# Shaping a minibinder for a Cytophagales transcription elongation factor

The target was a transcription elongation factor from Cytophagales, possibly a single domain of it.

Target sequence: MEINKQRIVTDYKTHLNERLINIQEDMRRLREAAGINADDNMSENYESNKQEMLNEMSDLQTHFEFLEESAALFNRIDYGSDFDEVLPGALVVTDTHVFLVGMSGEFLSDGKKIHGISTSAPIYAQMKNKKQGESFSVNGRTYQVREVY

Starting binder sequence: MSEEEELEQFINFSRRFIEITEELIEEAKHILAQLRQRREESEDEEERERLEEAMEKLEEILRKLQNMLGGQRRALAELERQLREARERRRRQ

A model of the two together, with the target as the first chain:
Amino acid sequence: MEINKQRIVTDYKTHLNERLINIQEDMRRLREAAGINADDNMSENYESNKQEMLNEMSDLQTHFEFLEESAALFNRIDYGSDFDEVLPGALVVTDTHVFLVGMSGEFLSDGKKIHGISTSAPIYAQMKNKKQGESFSVNGRTYQVREVY
Amino acid sequence: MSEEEELEQFINFSRRFIEITEELIEEAKHILAQLRQRREESEDEEERERLEEAMEKLEEILRKLQNMLGGQRRALAELERQLREARERRRRQ
Repeated sequence: MEINKQRIVTDYKTHLNERLINIQEDMRRLREAAGINADDNMSENYESNKQEMLNEMSDLQTHFEFLEESAALFNRIDYGSDFDEVLPGALVVTDTHVFLVGMSGEFLSDGKKIHGISTSAPIYAQMKNKKQGESFSVNGRTYQVREVY
Repeated sequence: MSEEEELEQFINFSRRFIEITEELIEEAKHILAQLRQRREESEDEEERERLEEAMEKLEEILRKLQNMLGGQRRALAELERQLREARERRRRQ
């Protein structure tokens, strides 16, 4: 398996932009729900639209918090550097998974699933500073670090 | 792909990120204005409370969008600087 970190970082940027577009759609739906309540209607649709606005706001807040963490860390990553140990911005290849440190979430790069790991996640605490040939364990599962980039 | 081509790709993606973030900021301001007007017009205490909660959350999102935009603009400026330096190095060789 050949790993191209630059391609993975490019695909991650594309993934971030797709998340932004999804948030734009969430905002559009929120605006529509907010506008619908201006038409006073004593029907079930009026109450459903109130709940829809609250649901859309909750979803938006959750999605944005996730995006904010990922984008802020992405801005600090030096993608021209190779890492010898697991640090923010490192690509971690294990026996079973490929991790990119700095975000939560999954995306595809050349058909490979890349697992974004937030630096606040418990799994990062276990992999932090690990090097090629070392291992770490989370929730009874052991990962073998094969390569760090 | 050359260093310059990779930097150009990153710059293009960063510019799109900034454009969408700017659009989100303007949309959030628009929605806040709508929510504020509805709160002022509402006589239903439960509705007013829900509107106030939504406004507080959206105001927080707006502040975070503005901070994220600032960070993204700084990151773009750095990428543009790196591209200029890469072009100067190539011209000297």

All structures and binding outcomes here were computed rather than measured.

## Candidate 1

Replacing the binder's phenylalanine 17 with leucine and leucine 58 with phenylalanine was predicted to loosen its grip greatly. Phe17, on the first helix, had rested against target Leu16, Leu20, Leu67 and Ala71, while Leu58, on the second, grazed target Met57 and Leu60. No reliable pose emerged. Leucine may have underfilled the hydrophobic patch, or phenylalanine crowded its neighbors. The starting binder remained the working design.

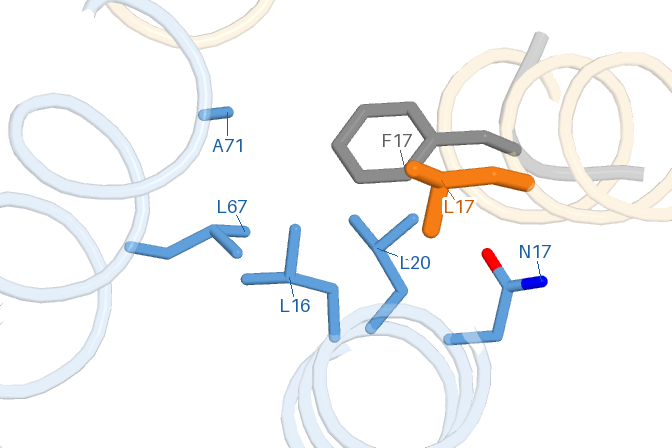
Phenylalanine 17 to leucine, overlaid near target Leu16, Leu20, Leu67 and Ala71, with the old side chain gray, the new one orange and target residues blue. These views use one predicted model apiece and draw its polar contacts as dashes; the description keeps to bonds found in a majority of the models.

## Candidate 2

With glutamine 9 changed to leucine, phenylalanine 10 to isoleucine and lysine 64 to glutamate, predicted affinity fell sharply. Gln9 had brushed target Thr10, Phe10 had lain against target Val9 and Lys13, and Lys64 against target Phe64 and Glu68. The model found no convincing arrangement. Lost ring contact or repulsion from Glu68 could have contributed, and none of the replacements was kept.

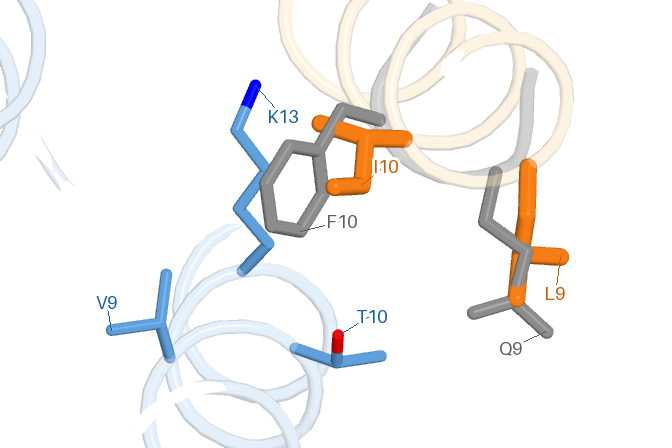
Phenylalanine 10 to isoleucine and glutamine 9 to leucine, overlaid near target Val9, Thr10 and Lys13.

## Candidate 3

According to the structural model, glutamate 27 to proline greatly decreased binding. Glu27 had touched target Met27 and formed a salt bridge with target Arg31, whereas the candidate had no dependable pose. Proline lacks both the charge and a backbone amide hydrogen, so it probably disrupted the first helix as well as the bridge. Glu27 stayed.

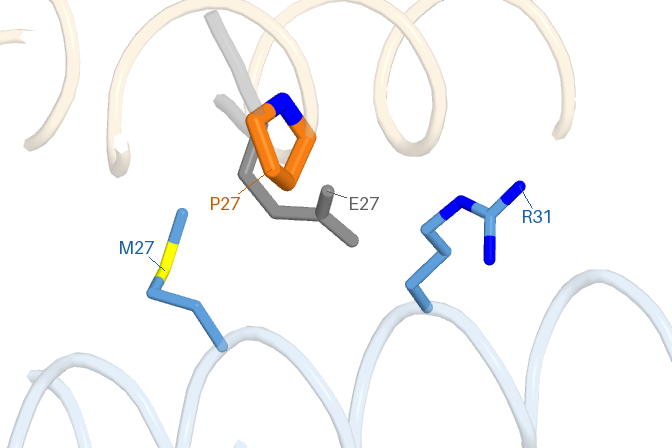
Glutamate 27 to proline, beside target Met27 and Arg31.

## Candidate 4

Our calculations indicated that isoleucine 31 to leucine, lysine 57 to tyrosine and glutamine 72 to isoleucine were together roughly neutral toward complex formation. Leu31 preserved the contacts with target Met27, Leu30 and Arg31. Tyr57 left target Met57 for Leu60 and Gln61, and Ile72 reached target Phe74. New packing may have been offset by losses elsewhere, including binder Glu23's hydrogen bond to target Gln24. The working design was unchanged.

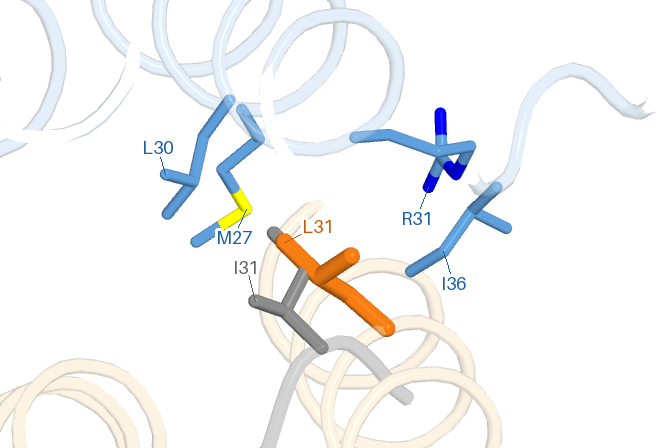
Isoleucine 31 to leucine, with target Met27, Leu30, Arg31 and Ile36.

## Candidate 5

Set against leucine 35 to tyrosine plus glutamine 72 to leucine, the working design was predicted to be much the better binder. Leu35 had only skimmed target Ala34 and Met53, and Gln72 target Ala71 and Asn75. Tyrosine may have been too bulky, but with no trustworthy pose the contacts could not settle the cause. Both were dropped.

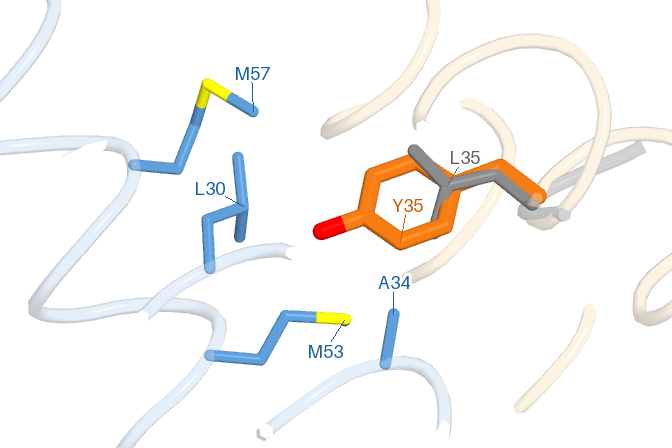
Leucine 35 to tyrosine, overlaid near target Leu30, Ala34, Met53 and Met57.

## Candidate 6

Once phenylalanine 10 became methionine, phenylalanine 17 leucine and glycine 71 isoleucine, the modelled grip was looser. The binder docked differently: Met10 met target Tyr46 and Asn49, Leu17 met target Glu56, Met57 and Leu60, and Ile71 had no stable partner. The two rings may have anchored the original placement, although neither was tested alone. The set was rejected.

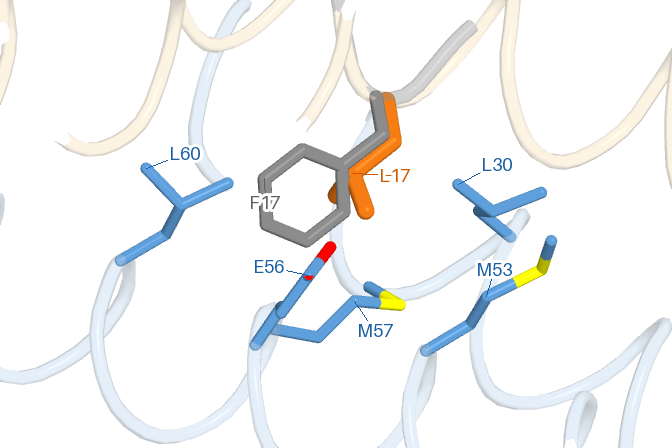
Phenylalanine 17 to leucine, with the designs superimposed near target Glu56, Met57 and Leu60.

## Candidate 7

When the binder carried glutamine 34 to isoleucine, lysine 57 to isoleucine and lysine 64 to valine, its predicted affinity rose. Gln34 had grazed target Arg31, while Ile34 settled against target Ala34. Ile57 kept target Met57 and added Gln61; Val64 kept target Phe64 and Glu68 and added Glu65. Compact hydrophobic side chains plausibly suited Ala34, Met57 and Phe64 better than flexible polar ones, though credit belonged to the set. All three entered the working design.

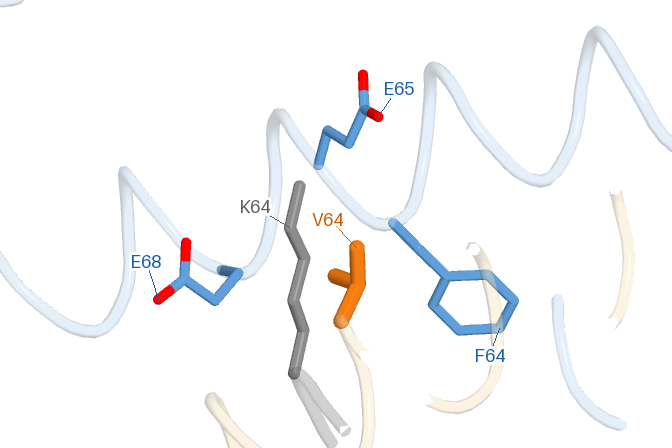
Lysine 64 to valine, beside target Phe64, Glu65 and Glu68.

## Candidate 8

In the model, phenylalanine 13 to leucine increased binding. Leu13 retained the packing on target Lys13 and the backbone hydrogen bond to target Asn17, but gave up target Thr10. Farther away, binder Arg50 gained a salt bridge with target Glu47. The local contacts did not explain the improvement; perhaps the smaller side chain let the helices settle more comfortably. Leu13 was carried forward.

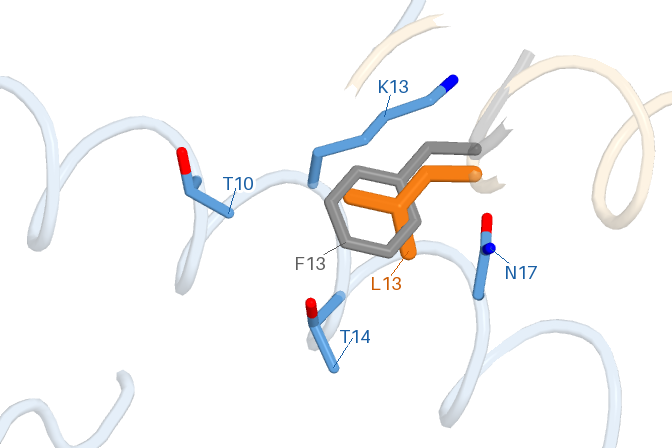
Phenylalanine 13 to leucine, with target Thr10, Lys13, Thr14 and Asn17.

## Candidate 9

The calculations found glutamate 27 to aspartate, arginine 38 to lysine and arginine 50 to isoleucine about neutral in combination. Asp27 still bridged to target Arg31 but lost target Met27, and Lys38 still hydrogen-bonded to the backbone of target Ala34. Ile50 removed both an unfavorable like-charge pairing with target Lys50 and the bridge to target Glu47, effects that may have cancelled. None was adopted.

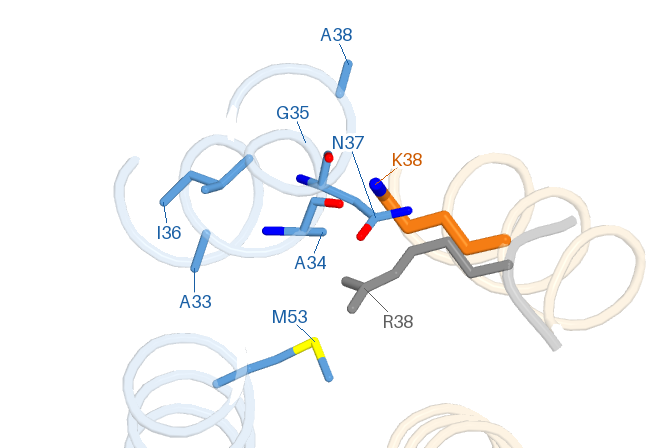
Arginine 38 to lysine, near target Ala34, Ile36 and Asn37.

## Candidate 10

With glutamate 6 changed to methionine and glutamate 60 to asparagine, the working design was outperformed in the prediction. Glu6 had scarcely reached target Gln6, whereas Met6 lay against target Tyr79. Asn60 made no lasting contact, but removed a negative charge near target Glu65. Binder Phe10 also gained target Tyr79, and Phe17 gained target Phe74, although Arg50 lost its bridge. Better aromatic packing, reduced repulsion or both could account for the gain. Both replacements joined the working design.

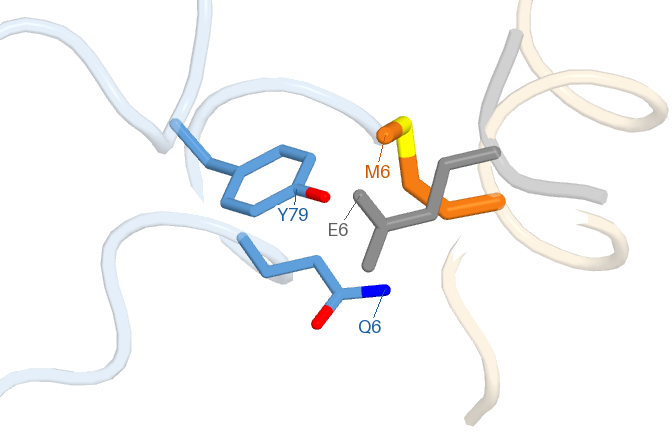
Glutamate 6 to methionine, with target Gln6 and Tyr79.

## Candidate 11

After alanine 54 to methionine and isoleucine 61 to lysine, the binder was expected to hold the target more loosely. Ala54 had contacted target Met57, and Ile61 target Leu60 and Phe64. In an altered pose, Met54 met target Ile77, while Lys61 met target Phe66 and Leu73 and bridged to Glu69. Added bulk or charge probably suited the original hydrophobic surface poorly. Neither was kept.

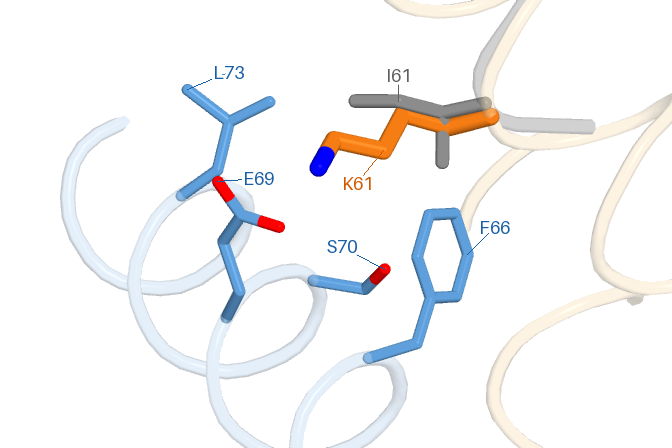
Isoleucine 61 to lysine, with the designs superimposed near target Phe66, Glu69 and Leu73.

## Candidate 12

When the binder carried glutamate 47 to lysine, its computed affinity fell. Binder Glu47 had just brushed target Ala38 and Tyr46, and lysine found no consistent partner. Elsewhere, Phe17 lost target Phe74 and Arg38 lost its hydrogen bond to the backbone of target Ala34. The charge reversal may have nudged the binder, but local contacts offered little explanation. Glutamate was retained.

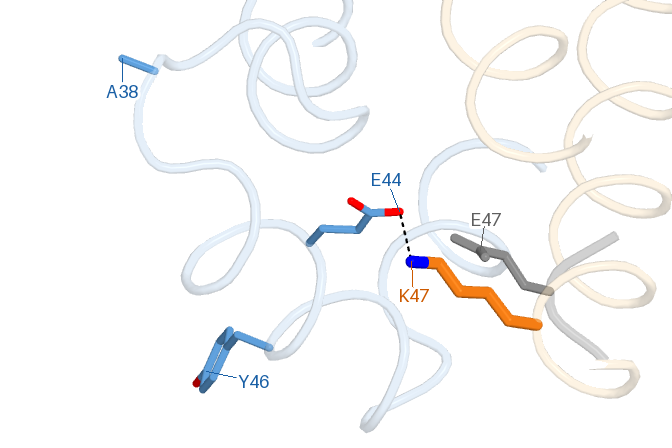
Glutamate 47 to lysine, near target Ala38, Glu44 and Tyr46.

## Candidate 13

According to the model, leucine 58 to tryptophan greatly decreased binding. Leu58 had nestled against target Leu30. The binder now sat differently, with Trp58 hydrogen-bonding to target Tyr46 and touching Asn49, Lys50 and Met53. The original site probably lacked room for a large ring, consistent with candidate 1, which had phenylalanine here. Leucine stayed.

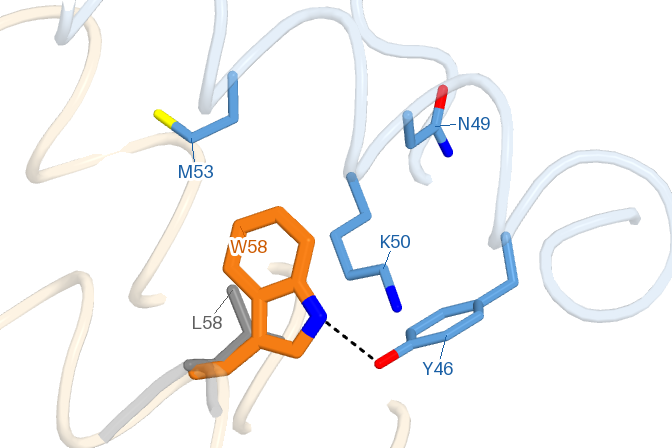
Leucine 58 to tryptophan, with the designs superimposed near target Tyr46, Asn49, Lys50 and Met53.

## Candidate 14

Our calculations indicated that serine 14 to aspartate, glutamate 27 to lysine and asparagine 67 to histidine strongly disfavored complex formation. In a changed pose, Lys27 paired with target Asp59 instead of Arg31. Asp14 had no steady contact, and His67 lacked asparagine's hydrogen bond to target Glu68. Repulsion between lysine and Arg31 was a plausible contributor, though not isolated. All three were discarded.

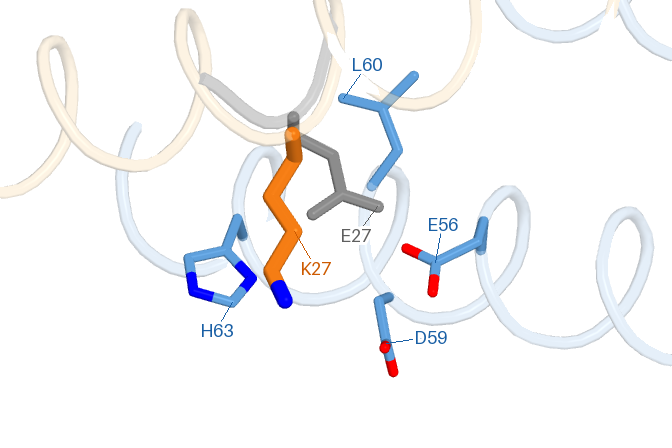
Glutamate 27 to lysine, with the designs superimposed near target Asp59 and His63.

## Candidate 15

With arginine 38 to lysine alone, the working design was about matched in predicted binding. Arg38 had hydrogen-bonded to the backbones of target Ala34 and Ile36. Lys38 kept the Ile36 bond and the packing against Ala34, suggesting that either long, positive donor could serve. Arginine remained.

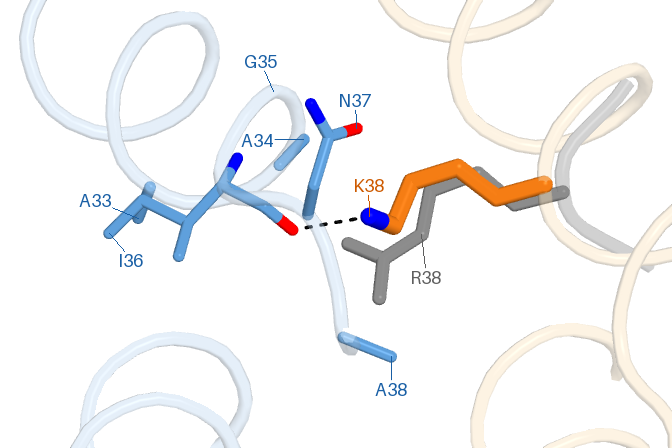
Arginine 38 to lysine, beside target Ala34, Gly35 and Ile36.

## Candidate 16

Once methionine 6 became valine, phenylalanine 10 isoleucine and alanine 28 aspartate, the predicted grip was far looser. The binder shifted: Val6 lost target Tyr79, and Ile10 traded target Val9, Lys13 and Tyr79 for Phe74, which binder Phe17 no longer touched. Asp28, like alanine, only grazed target Met27. The shorter, branched side chains may have lacked the necessary reach. None was carried forward.

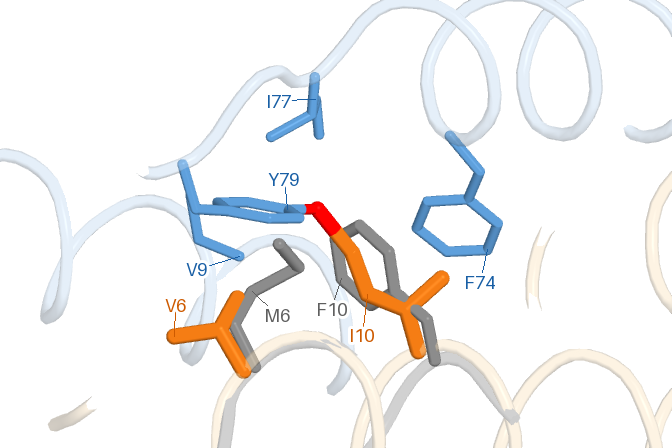
Phenylalanine 10 to isoleucine and methionine 6 to valine, with the designs superimposed near target Val9, Phe74 and Tyr79.

## The final design and what the target favored

Candidate 10 was the best overall, with a confidently modelled interface and far better predicted binding than the start. It had acquired Met6, Leu13, Ile34, Ile57, Asn60 and Val64.

Final binder sequence: MSEEEMLEQFINLSRRFIEITEELIEEAKHILAILRQRREESEDEEERERLEEAMEILENILRVLQNMLGGQRRALAELERQLREARERRRRQ

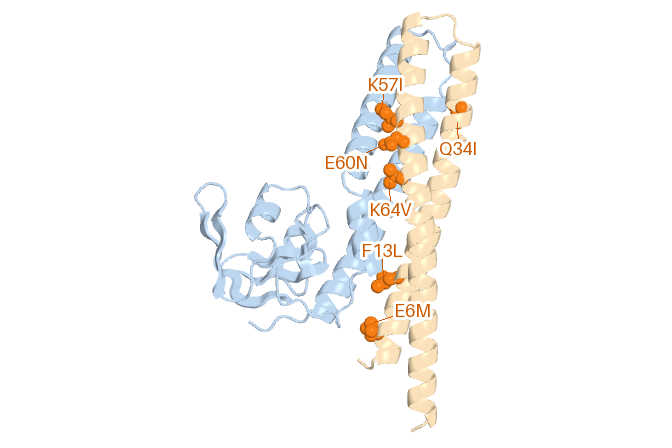
The final complex, with the target pale blue, the binder pale orange and side chains that differ from the start as orange spheres.

On the binder's first helix, the predictions favored long or aromatic hydrophobic side chains at one end: Met6 and Phe10 against target Tyr79, and Phe17 against target Leu16, Leu20, Ala71 and Phe74. Position 13 did better with leucine than phenylalanine. Farther along, they favored an acid at 27 facing target Arg31, aliphatic residues at 31 and 34, and arginine or lysine at 38 to bond with the target backbone.

On the second helix, they favored moderately sized aliphatic residues at 57, 58, 61 and 64, covering target Leu30, Met57, Leu60 and Phe64, with a neutral residue at 60 near target Glu65.

The single replacements argued against proline at 27, lysine at 47 and tryptophan at 58. Less certainly, because they were tested only in groups, the predictions discouraged removing the rings at 10 and 17, shortening Met6, placing tyrosine at 35, or introducing lysine at 27 or 61 or glutamate at 64.